Engineer: What is the target, and where does the binder sit on it?

Analyst: It is a thioredoxin-dependent peroxiredoxin, an enzyme that reduces peroxides. Our antibody Fv covers a site made mostly of loops, with some helical residues alongside. Every structure and verdict on binding here is computed, and none has experimental support.

Engineer: The target sequence is MDLKIGDPAPDFSLQDETGKLRQLSKFKGKKVALYFYPKDNTRGCTSQACSFRDGYQQLQENGITVLGISYDSPESHRQFKEKHHLPFTLLSAEDKQVAKTYGAYGGLLWFLMPKRYTYLIDENGIVIEILKKVNVDRQAEEVLGVFKKNDSE

The starting Fv is VH: QVQLVQSGAEVRKPGASVTVSCKTSGYTFTEYNIVWVRQAPGQGLEWMGVITLKKGLTYFAQKFKGRVTLTRDTSTSTVFMELSSLRSDDTAIYYCARLLLKMDEDKFELGLDFWGQGTLVTVSS VL: DIVMTQSPLSLPVTPGEAASISCRSSQSLLDSDGYNYLDWYLQKPGQSPQLLIYLASNRYTGVPHRFSGSGSGTEFTLKISRVEAEDVGVYYCMQSNGDLTFGQGTKVEIK

The predicted pose of the binder on its target:
């Protein structure tokens, strides 16, 4: 089953970088940028995370929460956050099931790591956009643009 | 010094199953994953699937889903490929190959860097 | 599946001559991370394939510098600057951006 624009975002509970469980449905009332990425401490994934960091204040001012998901452990995420001063939550999907449910999965390489897909979710938990060809250097700007357009409609 | 040594040639009748083993040495078994590729006589290469050696998770090419099983025995550093419901067009050389996948901020290395010698499986009536 | 198309399928060469092999994919192999997920392999007569080039342009350890890879997106090229007798065999491109698929192979032989 392929997740589509207009669908409810599938719920999950995953450990954050401190080991605390975070449930997606608890973010209702906020806009969510849920992004899957292949692996901590790689060039593309670092650029992507840093784009979100550098634009984070503007995202917050527009009510947007950023959640990152990879197959890395909570400890790896904690170290990645500390190294790059990332101000947002990183979630560990070590069993790969959340990536399968969202469709950030498939192919040999993308069986081993999640695809770099970003799901934009409104305050009611509804998927309003799926970004499959992201610009890792300017992703905060892409995300902000989508939410601003959605607000004006 | 990295070696992947496969079991010997096999002959089977249509409808049977075959198992090919791939014994690894010269590196830490669970550090890399194993891919299976086949080559029919006089033809090109066809990927069959992958097994992760740390957890034993598998992912298969669509053509082979339901007919191929990949397993490993960590104690002997050996991977096994079983192909069932054999047909004459399954006649091929079957290769195991090590998947190189190393990623960090400075380097990204990816590829099938060491291959077994191949195992001929002949399916005939 | 991503279809990989090689040309030429047969390439007779004179030793010392340059050789060029093309590989085209039915979908872009360039991911958002800036890498092209394409490898080149050589299968010498009677041998298993061996890795030459990964991620379009990187030589694998021990591969002679006469081999180079280039291209991006859907079109890729392997070049051999001066073919040697030991370079004969079948060359395959392979993509890893989806389920692994190989080109048909290009047979390089001495004429």

I number the heavy chain, HC, and light chain, LC, sequentially, and compare each mutant with the reference, the best design so far. Take HC T58I/LC S96H. HC Thr58 only grazes target Phe111, and LC Ser96 target Leu109. Is this mutant predicted to be the better binder?

Analyst: No, it is predicted comparable. Ile58 stays marginal, and His96 merely brushes Leu109 and target Trp110. HC Leu57 slips off Phe111, but neither larger side chain seems to find useful packing.

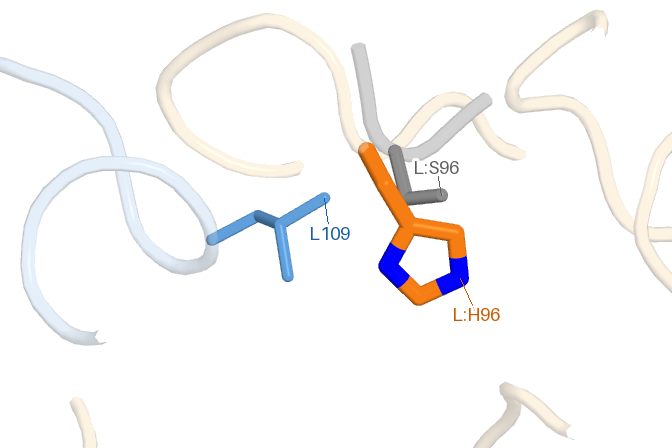
LC S96H beside target Leu109, with the old side chain gray, the new one orange and the target blue. Only one of the repeated predictions is pictured each time, with dashes for its possible hydrogen bonds; the discussion ignores those that don't recur across predictions.

Engineer: In LC Y37F/D99S, Tyr37 starts against target Leu109 and Trp110, while Asp99 skims target Gly107 and Leu108. Is the effect on affinity positive, negative or null?

Analyst: Null, as predicted. Phe37 keeps the same packing, suggesting that the ring matters more than the hydroxyl, and Ser99 remains peripheral. LC Asp31's neighbor Ser32 leaves target Val134, while LC Asp33 gains a salt bridge to target Arg116.

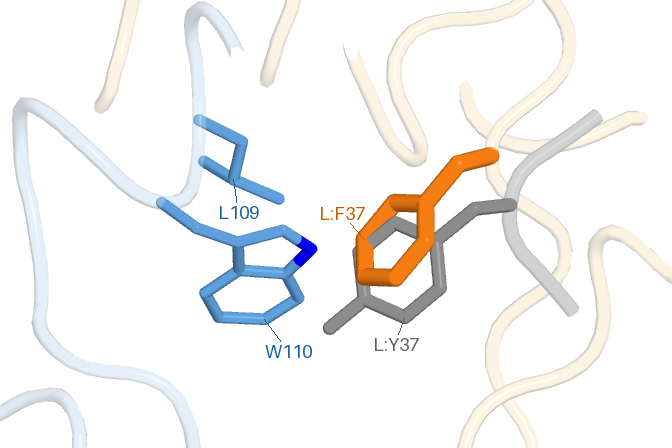
LC Y37F with target Leu109 and Trp110.

Engineer: HC Met103, in CDR-H3, lies against target Thr42 and Met113. If we swap in M103E, does the binder hold on any differently?

Analyst: Yes, it is predicted to lose hold. Glu103 keeps Thr42 but loses Met113, and HC Glu105 no longer packs on Thr42. A charged carboxylate is probably a poor substitute for methionine against that nonpolar neighbor.

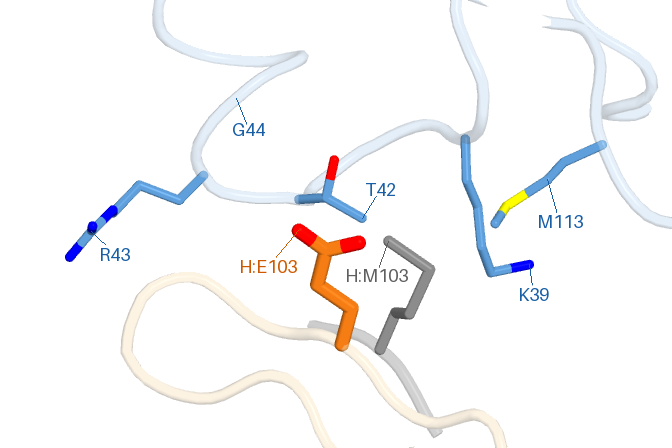
HC M103E among target Thr42, Arg43 and Met113.

Engineer: HC Glu105 packs on target Asn41 and Thr42, hydrogen-bonds to Thr46 and His84, and forms a salt bridge with Lys83. Its backbone also bonds to that of Asn41. Does E105Q impair binding?

Analyst: Yes, predicted binding is impaired. Gln105 retains only the backbone bond. Since glutamine is nearly the same size, the negative charge is probably what holds the side chain in this polar cluster.

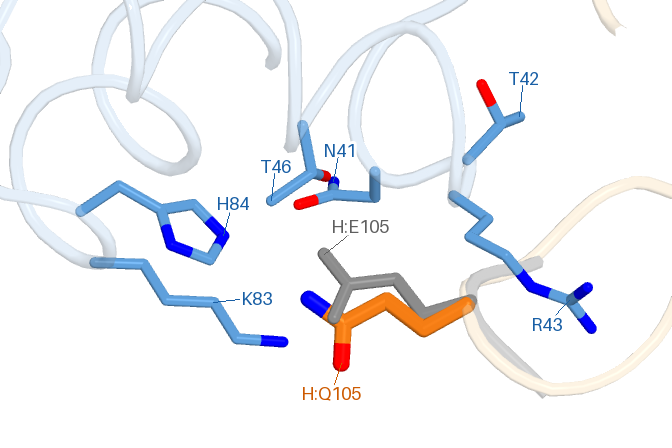
HC E105Q with target Asn41, Thr46, Lys83 and His84.

Engineer: Next is HC Y59R/LC D99N. HC Tyr59 covers target Gly106, Gly107, Leu108 and Phe111 and hydrogen-bonds to the Gly107 backbone, with LC Asp99 at that loop's edge. Is this a better binder?

Analyst: No, it is predicted worse. Arg59 keeps the hydrogen bond but loses Leu108, and Asn99 stays marginal. An aromatic ring may suit this surface better, though other mutants shed that contact harmlessly and the paired replacements cannot be judged separately.

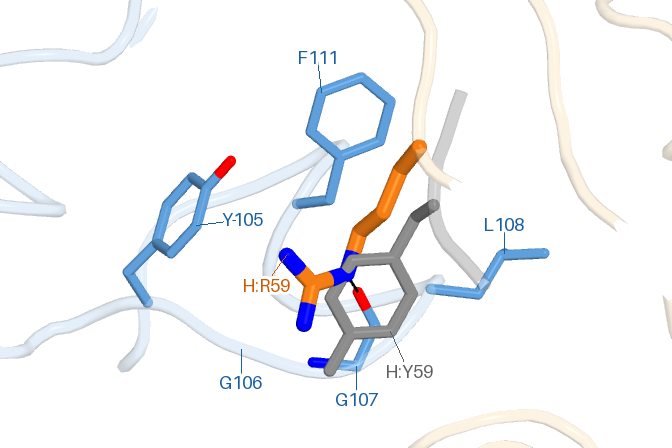
HC Y59R against target Gly106, Gly107, Leu108 and Phe111.

Engineer: LC Asn97, in CDR-L3, hydrogen-bonds to target Trp110 through its backbone. What effect does N97F have on affinity?

Analyst: The predicted effect is null. Phe97 preserves the bond, which needs no particular side chain, and its ring finds no new packing.

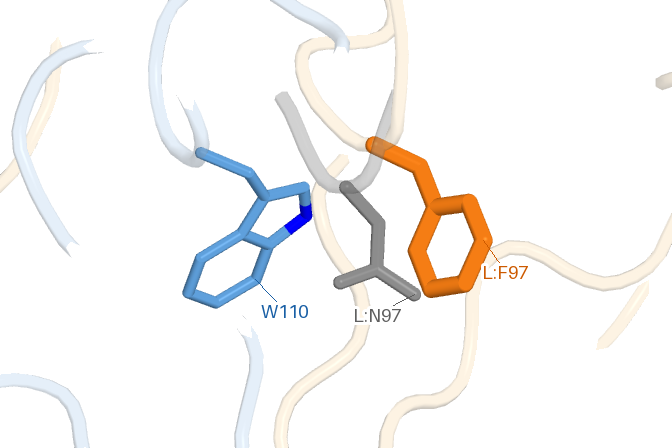
LC N97F beside target Trp110.

Engineer: HC Asp104 lightly touches target Asn41, Thr42 and Arg43, and LC Ser32 rests on target Val134. Does HC D104Y/LC S32A change the hold?

Analyst: Yes, the modelled hold weakens. Tyr104 loses touch with Arg43, and Ala32 hardly reaches Val134. HC Glu105 also loses its Thr42 packing and Thr46 hydrogen bond. A bulky neighbor may disturb it, but either replacement could contribute.

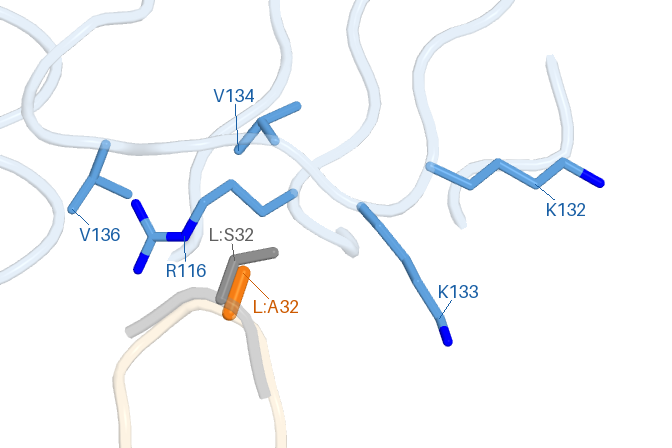
LC S32A near target Lys133, Val134 and Val136.

Engineer: Back at LC Asn97, with its backbone bond to target Trp110, does N97T impair binding?

Analyst: No, predicted binding is left intact. Threonine, like phenylalanine, keeps that bond and adds nothing. HC Tyr59 comes off target Leu108 at no apparent cost.

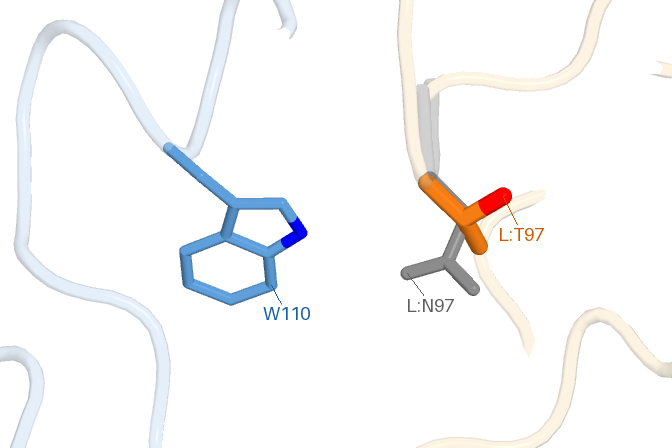
LC N97T beside target Trp110.

Engineer: HC Thr52, in CDR-H2, packs against target Phe111. Is T52L predicted to bind better?

Analyst: No, worse. Leu52 reaches target Leu112 as well, but HC Leu57 loses Phe111, and the backbone bond between LC Gly98 and target Leu108 disappears. The extra bulk probably displaces the target loop.

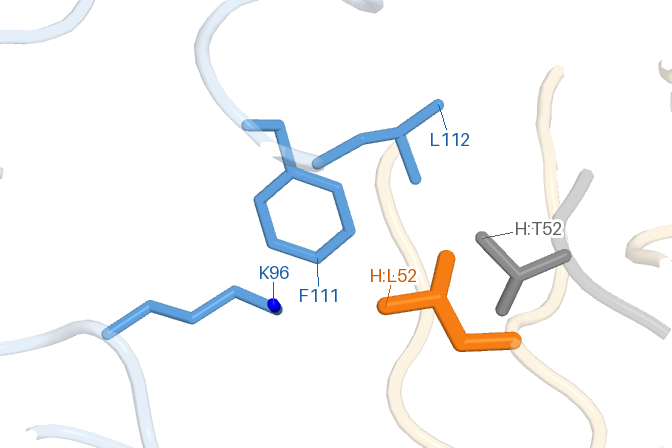
HC T52L with target Phe111 and Leu112.

Engineer: LC Asp99 makes only glancing contact with target Gly107 and Leu108. Is D99K on its own positive, negative or null?

Analyst: Negative, by prediction. Lys99 is equally peripheral, while HC Tyr59 loses target Gly106 and LC Ser32 loses target Val134. The contacts offer no clear explanation. Serine was tolerated in a paired mutant, so lysine's length or positive charge may matter more than losing the acid.

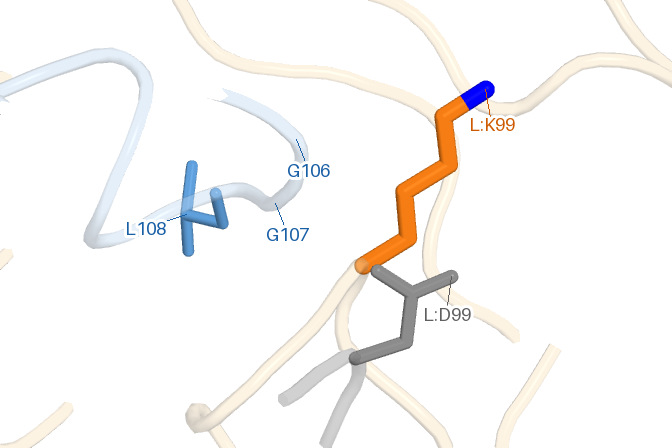
LC D99K near target Gly106, Gly107 and Leu108.

Engineer: If we swap in LC N97D, where asparagine offers target Trp110 just its backbone bond, does the binder hold on differently?

Analyst: Yes, it is predicted to hold on better, and this becomes the reference. Asp97 keeps the backbone bond and also hydrogen-bonds to Trp110 through its side chain. The carboxylate plausibly accepts from the indole NH, an interaction that asparagine, phenylalanine and threonine do not make here.

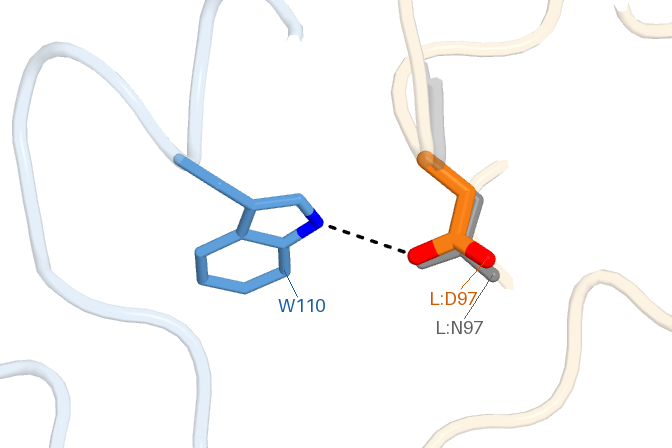
LC N97D beside target Trp110.

Engineer: With LC Asp97 in place, HC Thr52 still lies on target Phe111. Does T52I impair binding?

Analyst: Yes, predicted binding is severely impaired. Ile52 adds target Leu112, but HC Leu99 loses target Leu108, HC Tyr59 loses target Gly106, and LC Ser32 loses a hydrogen bond to the target Val134 backbone. Leucine and isoleucine both gain contact yet fare worse, suggesting that space here is tight.

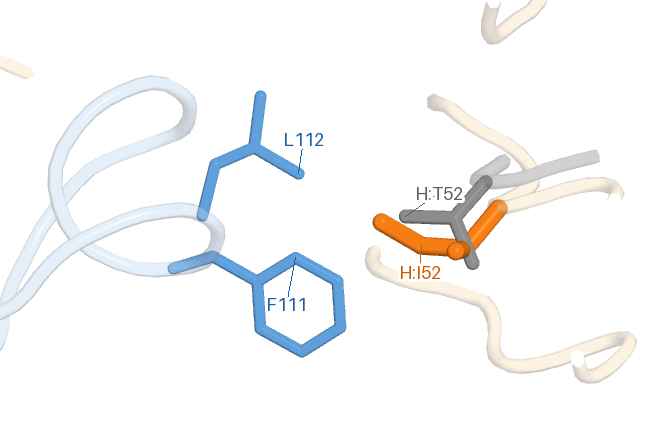
HC T52I with target Phe111 and Leu112.

Engineer: Now take HC L57E/LC L100G. HC Leu57 packs on target Phe111, and LC Leu100 on target Leu108. Is this mutant the better binder?

Analyst: Yes, it is predicted better and becomes the reference. Glu57 trades Phe111 for a salt bridge with target Lys96. Gly100 scarcely meets Leu108, and HC Leu101 comes off target Leu109. The charge pair may outweigh the lost packing, or glycine may relieve crowding, but neither replacement appears alone.

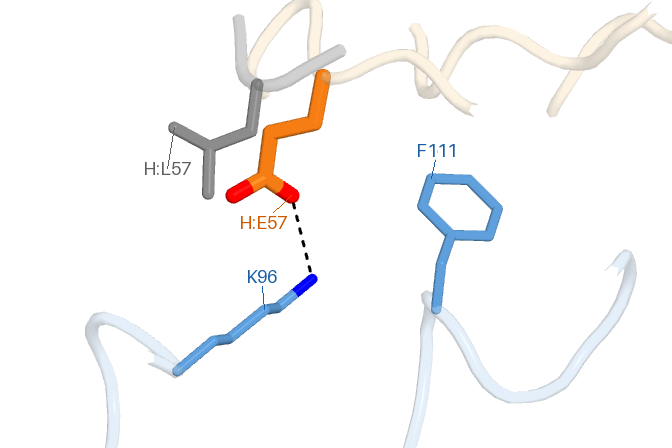
HC L57E with target Lys96 and Phe111.

Engineer: In this reference, LC Ser96 packs against target Leu109. What is the effect of S96T?

Analyst: Predicted affinity is about the same, so serine stays. Thr96 packs on the same leucine, and its extra methyl group seems to contribute little.

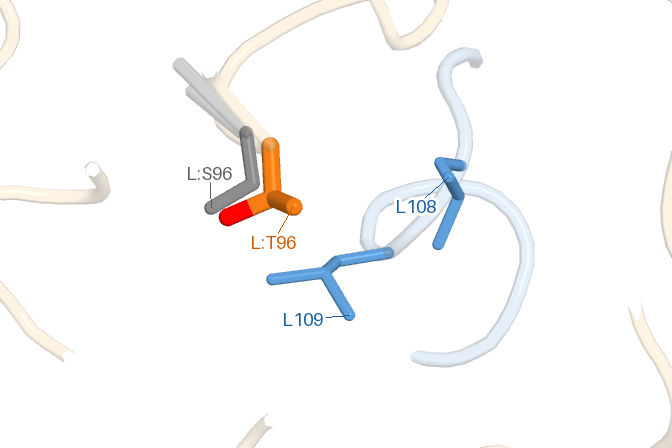
LC S96T near target Leu108 and Leu109.

Engineer: Which design is best overall?

Analyst: The one carrying HC L57E with LC N97D/L100G. It is predicted to bind far better than the start, with a confidently modelled interface.

Its sequence is VH: QVQLVQSGAEVRKPGASVTVSCKTSGYTFTEYNIVWVRQAPGQGLEWMGVITLKKGETYFAQKFKGRVTLTRDTSTSTVFMELSSLRSDDTAIYYCARLLLKMDEDKFELGLDFWGQGTLVTVSS VL: DIVMTQSPLSLPVTPGEAASISCRSSQSLLDSDGYNYLDWYLQKPGQSPQLLIYLASNRYTGVPHRFSGSGSGTEFTLKISRVEAEDVGVYYCMQSDGDGTFGQGTKVEIK

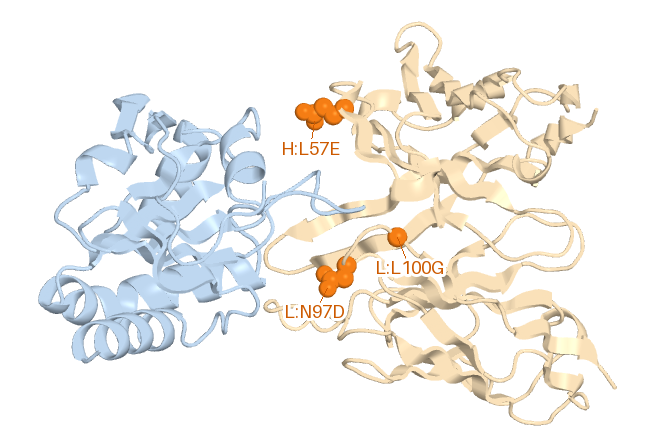
The final complex, with the target pale blue, the binder pale orange and side chains that differ from the start as orange spheres.

Engineer: So what does this target want from a binder?

Analyst: The predictions favor nonpolar and aromatic cover for the target loop from Gly106 to Met113. HC Trp47 and Val50 meet Leu108, HC Tyr59 spans the glycines and Phe111, an aromatic ring at LC 37 meets Leu109 and Trp110, and HC Met103 meets Met113. LC Gly98 secures the loop through its backbone.

They also favor acids with specific partners on the target: HC Glu105 for Thr46, Lys83 and His84, LC Asp97 for Trp110, and HC Glu57 for Lys96, the last supported only together with LC Gly100.

They disfavor enlarging HC Thr52, putting an acid at HC 103, neutralizing HC Glu105 and placing lysine at LC 99. Added hydrophobic bulk brings no predicted gain in any of these mutants, even where it touches more of the target.